Tuning a nanobody against a DUF2199 protein

The target is a DUF2199 domain-containing protein from Streptosporangiaceae, or possibly one domain of it. The nanobody sits on a patch of helices, strands and loops that is largely nonpolar, with several aspartates mixed in.

Target sequence: MTDSALCACGAPLDERDRQIRFRLPDPVLALDPAELEAGRWGNDVMMAVENVGAFVRCLLPVRLSHGFSATFALWLGVHPADLQAAYDVWTAPEYIDLELSGFVANAIEPWGADLLAAPARAVVKDPEHVPYIVESSHDLLAQVITEEWPHHEVIR

Starting nanobody: QVQLVESGGGLVQAGGSLRLSCAASGRSFSVYVMAWFRQAPGKEREFVAAVIGGSGTYYADSVKGRFTISRDNAKNTVFLQMNSLKPEDTAVYYCAANRNFFYVYSASRYAYWGQGTQVTVSS

Structure prediction before any mutation:
Amino acid sequence: MTDSALCACGAPLDERDRQIRFRLPDPVLALDPAELEAGRWGNDVMMAVENVGAFVRCLLPVRLSHGFSATFALWLGVHPADLQAAYDVWTAPEYIDLELSGFVANAIEPWGADLLAAPARAVVKDPEHVPYIVESSHDLLAQVITEEWPHHEVIR
Amino acid sequence: QVQLVESGGGLVQAGGSLRLSCAASGRSFSVYVMAWFRQAPGKEREFVAAVIGGSGTYYADSVKGRFTISRDNAKNTVFLQMNSLKPEDTAVYYCAANRNFFYVYSASRYAYWGQGTQVTVSS
């Protein structure tokens, strides 16, 4: 017996908080498999890819209509020195003080490629979580962060 | 792989305007930093302008306020609108592409290049 209705996208509609996880940064997905295997360092939260960039997984929570929310576990492109800084503190108490600035590295539906490379700042809010994207100078991403969106447009 | 083809170059009088286009082939156009470089005879290739996805545009000081870079991801095309042209803008203009959002200005960071289009500004 199922306890939930499904959205058109297949997600359970009775779950109010959804997490959508991006496996790789979009610039990394553009590599052929040999390039990816040969030049990649990292894990599921931090990554460096030769001739592409450095990335940290971040959360983008989006408030949705009718009390729903969606959290996108996406990749933020960061300067290599900032990846090193994140790595150095990841399991230390100083992690709570980590701040990152970078560029969103995933296109996110329904907003699409307009969010790709949008500048963003991320901070650690919970030591058990990856950093959260909290602001942007990019108009659309700022709206995604701050406004409520129709749930059926985001979690279809 | 990305292939780049420039067009729109030509001869124009000082004070005039030209619009350069760069058609890109290949998939995932939206992930690239797209840029224009130029090279005058006897000079090093120099940065002109770049555009990255959702963030913005970058310009060399010598062209700020006169040139505008833009992109159309649906058509896989980058444009350079060049206004108030000067004889010192005479050069071969190259379209270039790179995947690293942090390295915009350096030609050595760009993996893909067009063949170039000549712009000549006469006095």
């Amino acid at each position: 017996m199922t306890d939930s209705a499904l959205c058109a996208c297949g997600a359970p509609l009775d779950e109010r908080d959804r997490q959508i996880r991006f496996r790789l940064p979009d610039p990394v997905l553009a590599l052929d498999p040999a390039e990816l295997e040969a030049g990649r360092w990292g894990n599921d939260v931090m990554m460096a890819v030769e001739n592409v960039g450095a990335f940290v997984r971040c959360l983008l929570p989006v408030r949705l209509s009718h009390g729903f929310s969606a959290t996108f576990a996406l990749w933020l492109g960061v300067h290599p020195a900032d990846l090193q800084a994140a790595y150095d503190v990841w399991t230390a108490p100083e992690y709570i003080d980590l701040e990152l600035s970078g560029f969103v590295a995933n296109a996110i539906e329904p907003w699409g490629a307009d969010l790709l490379a949008a500048p963003a700042r991320a901070v650690v809010k919970d030591p058990e979580h990856v950093p959260y994207i909290v602001e942007s100078s990019h108009d659309l991403l700022a709206q995604v962060i701050t406004e409520e969106w129709p749930h059926h447009e985001v979690i279809r | 792989q990305v292939q780049l083809v420039e067009s729109g170059g030509g001869l124009v009088q000082a004070g005039g305007s030209l619009r350069l286009s760069c058609a890109a082939s290949g998939r995932s156009f939206s992930v690239y930093v797209m840029a224009w470089f130029r090279q005058a005879p006897g000079k090093e290739r120099e940065f002109v302008a770049a555009v990255i996805g959702g963030s913005g545009t970058y310009y060399a000081d010598s062209v700020k306020g006169r040139f505008t870079i833009s992109r159309d991801n649906a058509k896989n095309t980058v444009f350079l609108q060049m206004n108030s042209l000067k004889p010192e803008d005479t050069a071969v203009y190259y379209c270039a592409a790179n995947r690293n959002f942090f390295y915009v200005y350096s030609a050595s960071r760009y993996a893909y290049w067009g063949q170039g289009t000549q712009v000549t500004v006469s006095s």

Numbering runs sequentially along each chain and follows no antibody scheme. All structures and outcomes here are computed predictions, and none has been checked at the bench.

At the start, the binder's Val31 in CDR1 rests against target Asp26, Pro27 and Leu116. In CDR2, Ile52 meets target Phe103 and Ala117, and Gly54 shares a main-chain hydrogen bond with target Leu116. In CDR3, Asn100 lies on target Val52, Phe101 on target Phe103 and Ala117, and Phe102 on target Gly77, Val78, His79 and Phe103. Each mutation is made in the working design, meaning the best so far, and judged against it.

The first design puts leucine in place of Arg99 in CDR3, and predicted affinity increases sharply. The arginine only grazes target Pro27, Ala30, Leu31, Glu35 and Val52, whereas leucine settles against that proline and valine. A compact hydrophobic side chain probably suits this spot better than a long, charged one. Elsewhere, binder Phe101 reaches target Pro27 and binder Arg27 hydrogen-bonds to the backbone of target Leu31, while binder Ile52 leaves target Phe103. This becomes the working design.

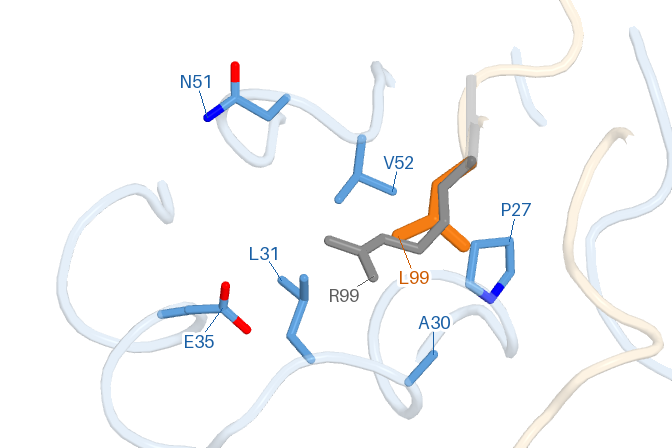
Leucine in place of Arg99 near target Pro27, Ala30 and Val52, with the old side chain gray, the new one orange and target residues blue. Dashes in these pictures mark polar contacts in a single prediction; some don't hold up in repeat predictions, and the text doesn't count them.

With glutamine in place of Gly54 in CDR2, predicted affinity is about the same. In the working design, the glycine backbone hydrogen-bonds to target Leu116 and His138. Glutamine gives up those bonds and merely brushes target Ala113, Asp114 and Leu116, while binder Val31 gains contact with that leucine. The bonds seem dispensable, or their loss is offset. Glycine stays.

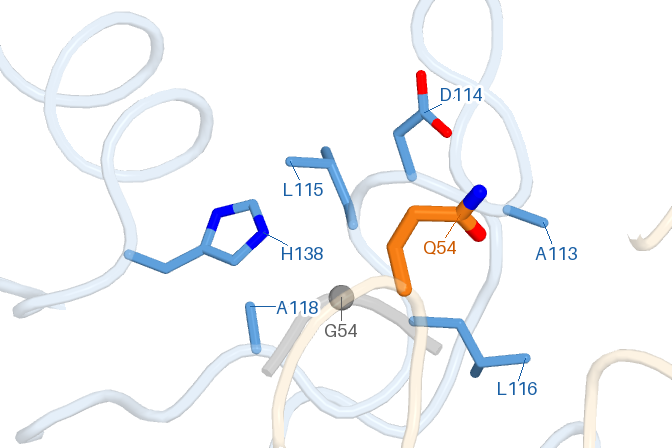
Glutamine in place of Gly54, with target Ala113, Asp114, Leu116 and His138.

Glycine in place of Tyr32 in CDR1 decreases predicted affinity steeply. The tyrosine makes only glancing contact with target Ala30, so its contacts do not explain the loss, and the mutant cannot be placed reliably on the target. The ring may support the binder's own loops, or glycine may make CDR1 too flexible. Tyrosine is retained.

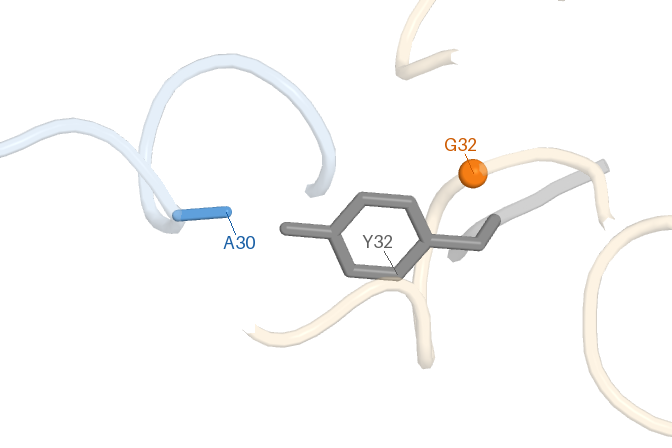
Glycine in place of Tyr32, beside target Ala30.

Phenylalanine in place of Ser55 in CDR2 brings a large decrease in predicted affinity. The serine fits against target Phe103 and Pro119, but with phenylalanine no convincing arrangement of the complex emerges. Although those neighbours are nonpolar, there may be no room for a ring between them and the loop. The mutation is dropped.

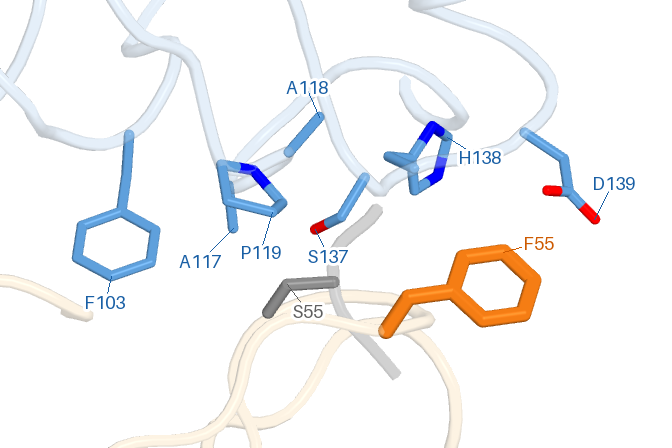
Phenylalanine in place of Ser55, with target Phe103, Pro119 and His138.

The next design has arginine in place of Tyr58 in CDR2, and predicted affinity holds steady. Neither side chain keeps a consistent contact with the target, which probably accounts for the tolerance. Binder Arg27 loses its bond to target Leu31 and binder Ile52 leaves target Ala117, at no apparent cost. The working design is unchanged.

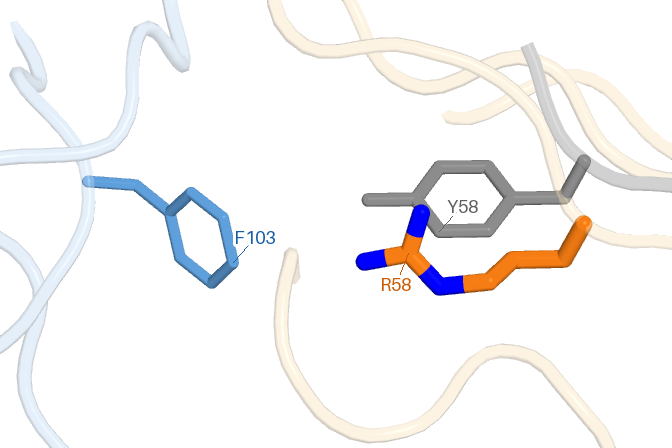
Arginine in place of Tyr58, shown with target Phe103.

Threonine in place of Gly53 in CDR2 leaves predicted affinity essentially where it was. The glycine skims target Leu116 and Ala117, and threonine leans on target Ala113 instead. Binder Val31 picks up target Leu116 as binder Ile52 loses target Ala117, so this looks like an even exchange. It is not carried forward.

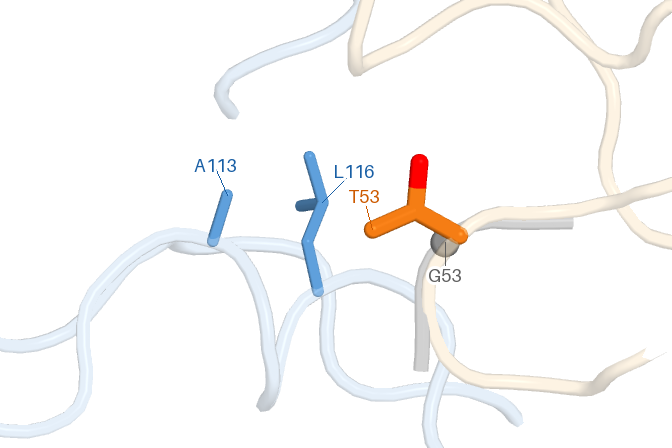
Threonine in place of Gly53, near target Ala113 and Leu116.

Lysine in place of Gly54 makes no appreciable difference to predicted affinity. The backbone hydrogen bonds to target Leu116 and His138 disappear, and the lysine lies against target Asp114 in a salt bridge. Surface salt bridges often yield little, because both partners give up water and freedom of movement, and that may apply here. The working design keeps glycine.

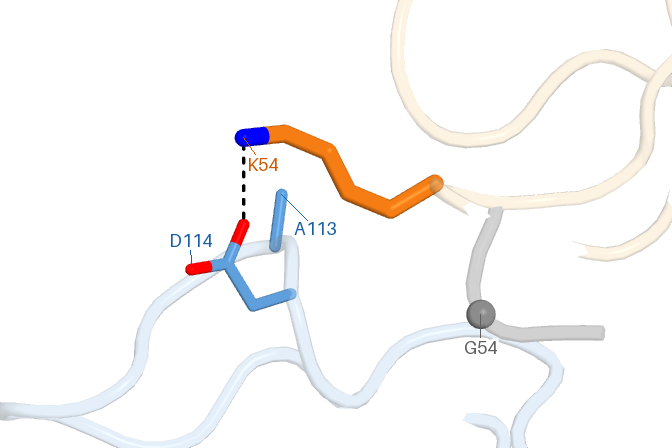
Lysine in place of Gly54 near target Ala113 and Asp114, with the old binder laid onto the new pose.

When threonine stands in place of Val31 in CDR1, predicted affinity hardly moves. Both side chains sit against target Asp26 and Pro27, and their similar branched shapes probably make them interchangeable. Binder Leu99 gains contact with target Ala30, while the main-chain bond between binder Gly54 and target Leu116 is lost. Valine remains.

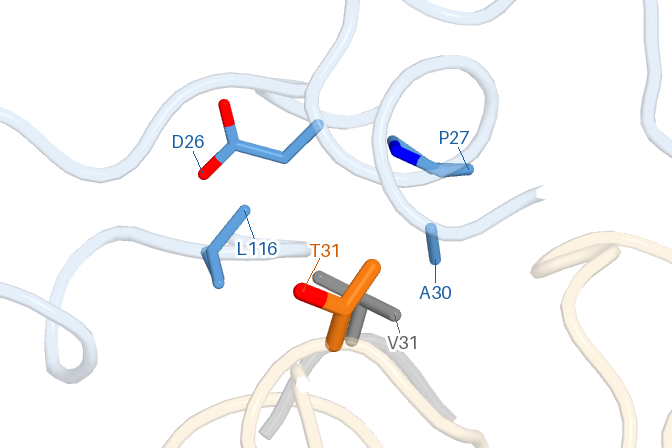
Threonine in place of Val31, with target Asp26, Pro27, Ala30 and Leu116.

With glutamate in place of Gly54, predicted affinity decreases. The glycine's backbone bonds give way to a carboxylate pressed close to target Asp114. Binder Val31 gains target Leu116, and binder Arg27 loses its bond to target Leu31. Glutamine and lysine shed the same glycine bonds without penalty, so repulsion between like charges is the likeliest cause. This design is set aside.

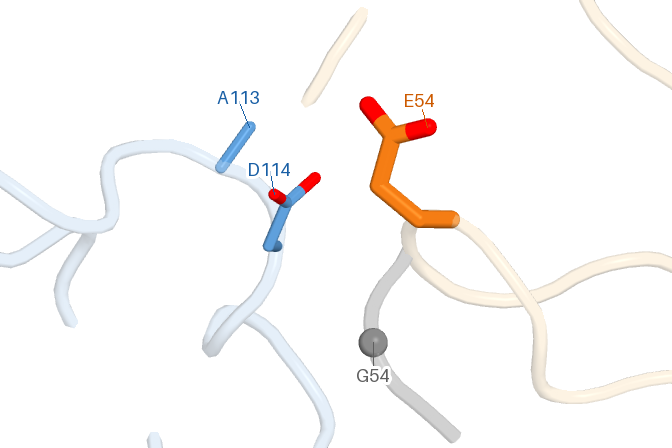
Glutamate in place of Gly54 near target Ala113 and Asp114, with the old binder superposed on the new pose.

Tyrosine in place of Ser30 in CDR1 increases predicted affinity. Serine scarcely reaches target Ala113 and Leu116. Tyrosine lies against both, and also contacts and hydrogen-bonds to target Asp26. Binder Val31 and Phe101 close onto target Leu116 too, although binder Arg27 loses its bond to target Leu31. The ring seems to fill unused space while offering the aspartate a polar partner. Tyr30 joins Leu99 in the working design.

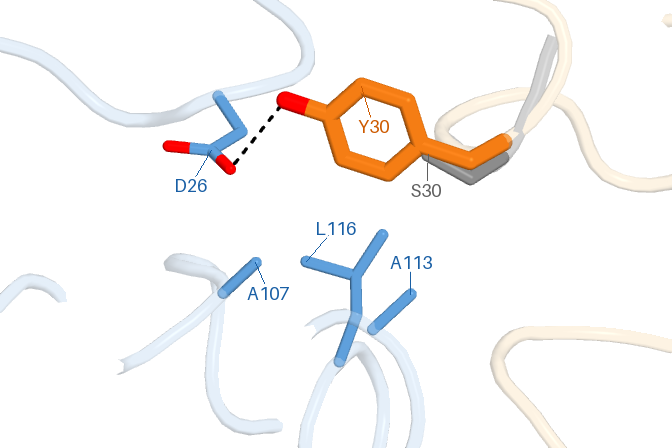
Tyrosine in place of Ser30, among target Asp26, Ala113 and Leu116.

Putting valine in place of Ile52 in CDR2 gives an increase in predicted affinity. The local contacts do not account for it, since isoleucine rests on target Ala117 and the shorter valine only just reaches it. The gains appear in CDR1, where Arg27 forms a salt bridge with target Asp32 and Ser28 meets target Ala30. Perhaps the smaller side chain lets the nanobody seat itself a little differently. The valine is carried forward.

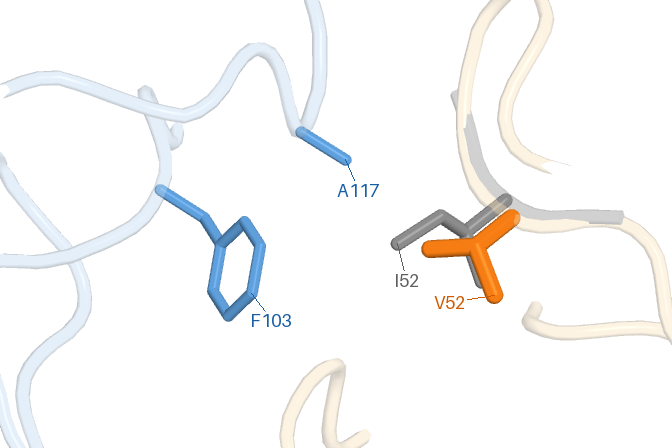
Valine in place of binder Ile52, with target Phe103 and Ala117.

In the design with glutamine in place of Leu99, predicted affinity decreases. Leucine by now covers target Pro27, Ala30 and Val52, and glutamine trades that packing for a hydrogen bond to the proline's backbone. Binder Phe101 also loses target Pro27. A bond from binder Gly54 to target His138 and contact between binder Ser55 and target Phe103 do not make up the difference. Together with the arginine result, this suggests that the position needs nonpolar contact, and leucine stays.

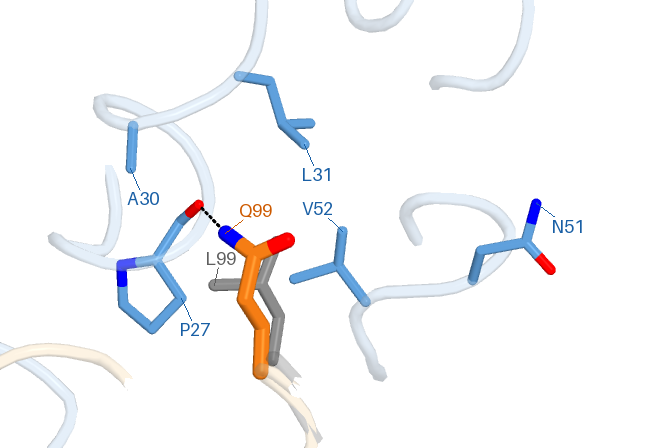
Glutamine in place of Leu99, near target Pro27, Ala30 and Val52.

Lysine in place of Phe101 in CDR3 decreases predicted affinity greatly. The phenylalanine ring nestles among target Pro27, Phe103, Leu116 and Ala117, whereas the lysine mutant has no dependable placement. Removing the ring and bringing a charge into such a hydrophobic cluster probably disrupts the core of the interface. Phenylalanine is kept.

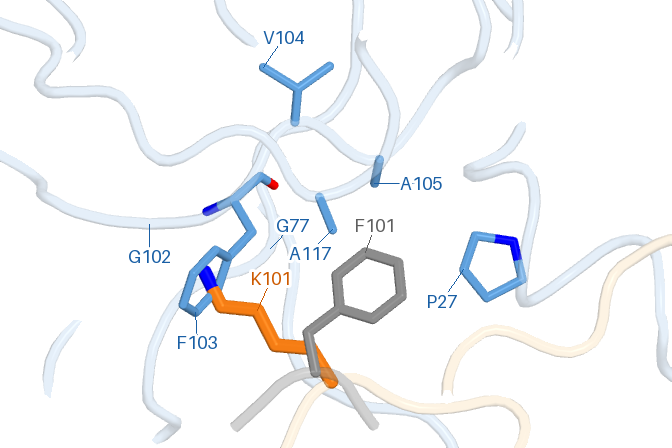
Lysine in place of Phe101, with the mutant laid onto the earlier design's pose near target Pro27, Phe103 and Ala117.

With histidine in place of Val31, predicted affinity decreases by a wide margin. Histidine still lies on target Asp26 and Pro27 and adds a hydrogen bond to the aspartate's backbone, but it exchanges target Leu116 for target Leu29. Binder Tyr30 loses its packing against target Asp26, and the salt bridge from binder Arg27 to target Asp32 breaks. Since threonine was tolerated in an earlier working design, size and shape seem the likelier problem than polarity. Valine is retained.

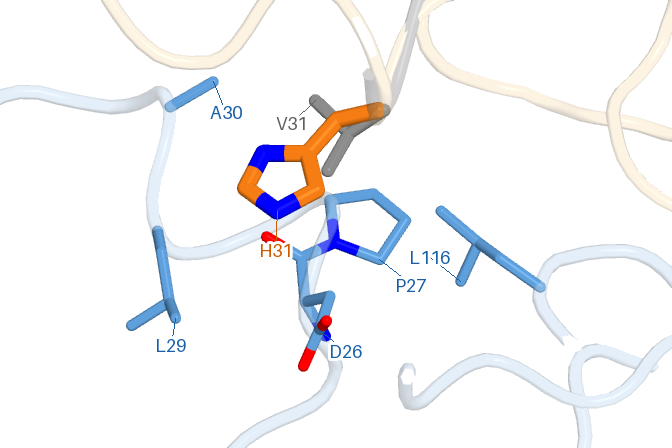
Histidine in place of Val31, with target Asp26, Pro27, Leu29 and Leu116.

Lysine in place of Arg27 in CDR1 leaves predicted affinity roughly level. The salt bridge to target Asp32 is replaced by contact with target Ala30, which suggests that the bridge itself is not essential. The working design keeps arginine.

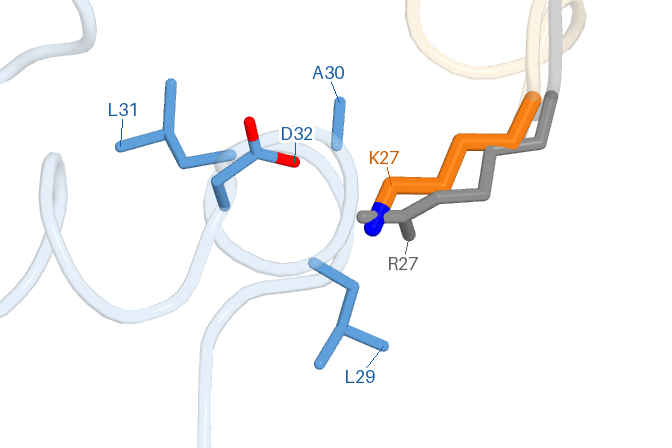
Lysine in place of Arg27, beside target Ala30 and Asp32.

The best design overall carries tyrosine in place of Ser30, valine in place of Ile52 and leucine in place of Arg99. Its predicted affinity is far above that of the starting nanobody, though confidence in the modelled interface is only moderate.

Final nanobody: QVQLVESGGGLVQAGGSLRLSCAASGRSFYVYVMAWFRQAPGKEREFVAAVVGGSGTYYADSVKGRFTISRDNAKNTVFLQMNSLKPEDTAVYYCAANLNFFYVYSASRYAYWGQGTQVTVSS

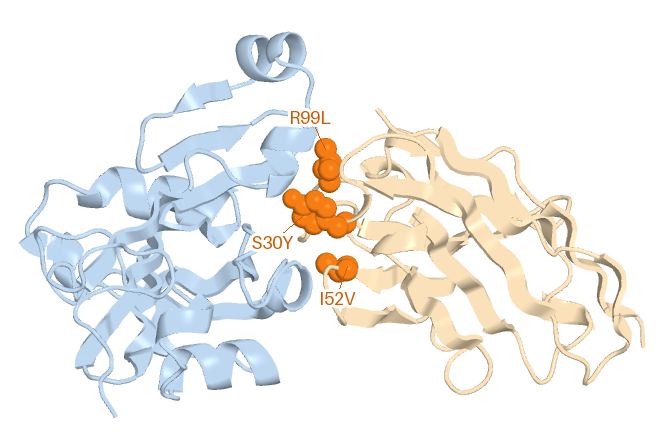
The whole final complex, with the target pale blue, the binder pale orange and its mutated side chains Tyr30, Val52 and Leu99 as orange spheres.

The predictions favor a binder that closely covers the nonpolar surface around target Pro27, Val52, Phe103 and Leu116. In CDR3, that means a hydrophobic leucine at 99 and the phenylalanine ring at 101, supported by Asn100 and Phe102, which make contacts but were never varied. In CDR1, they favor tyrosine at 30, able to both pack and hydrogen-bond, a small branched residue at 31, and keeping Tyr32. CDR2 fares better with modest side chains, such as valine at 52 and serine at 55.

They disfavor charged or polar replacements at binder positions 99 and 101, bulky rings at 31 and 55, glycine at 32, and an acid at 54 beside target Asp114. An added hydrogen bond or salt bridge does not reliably increase predicted affinity here, particularly when it comes at the expense of nonpolar fit.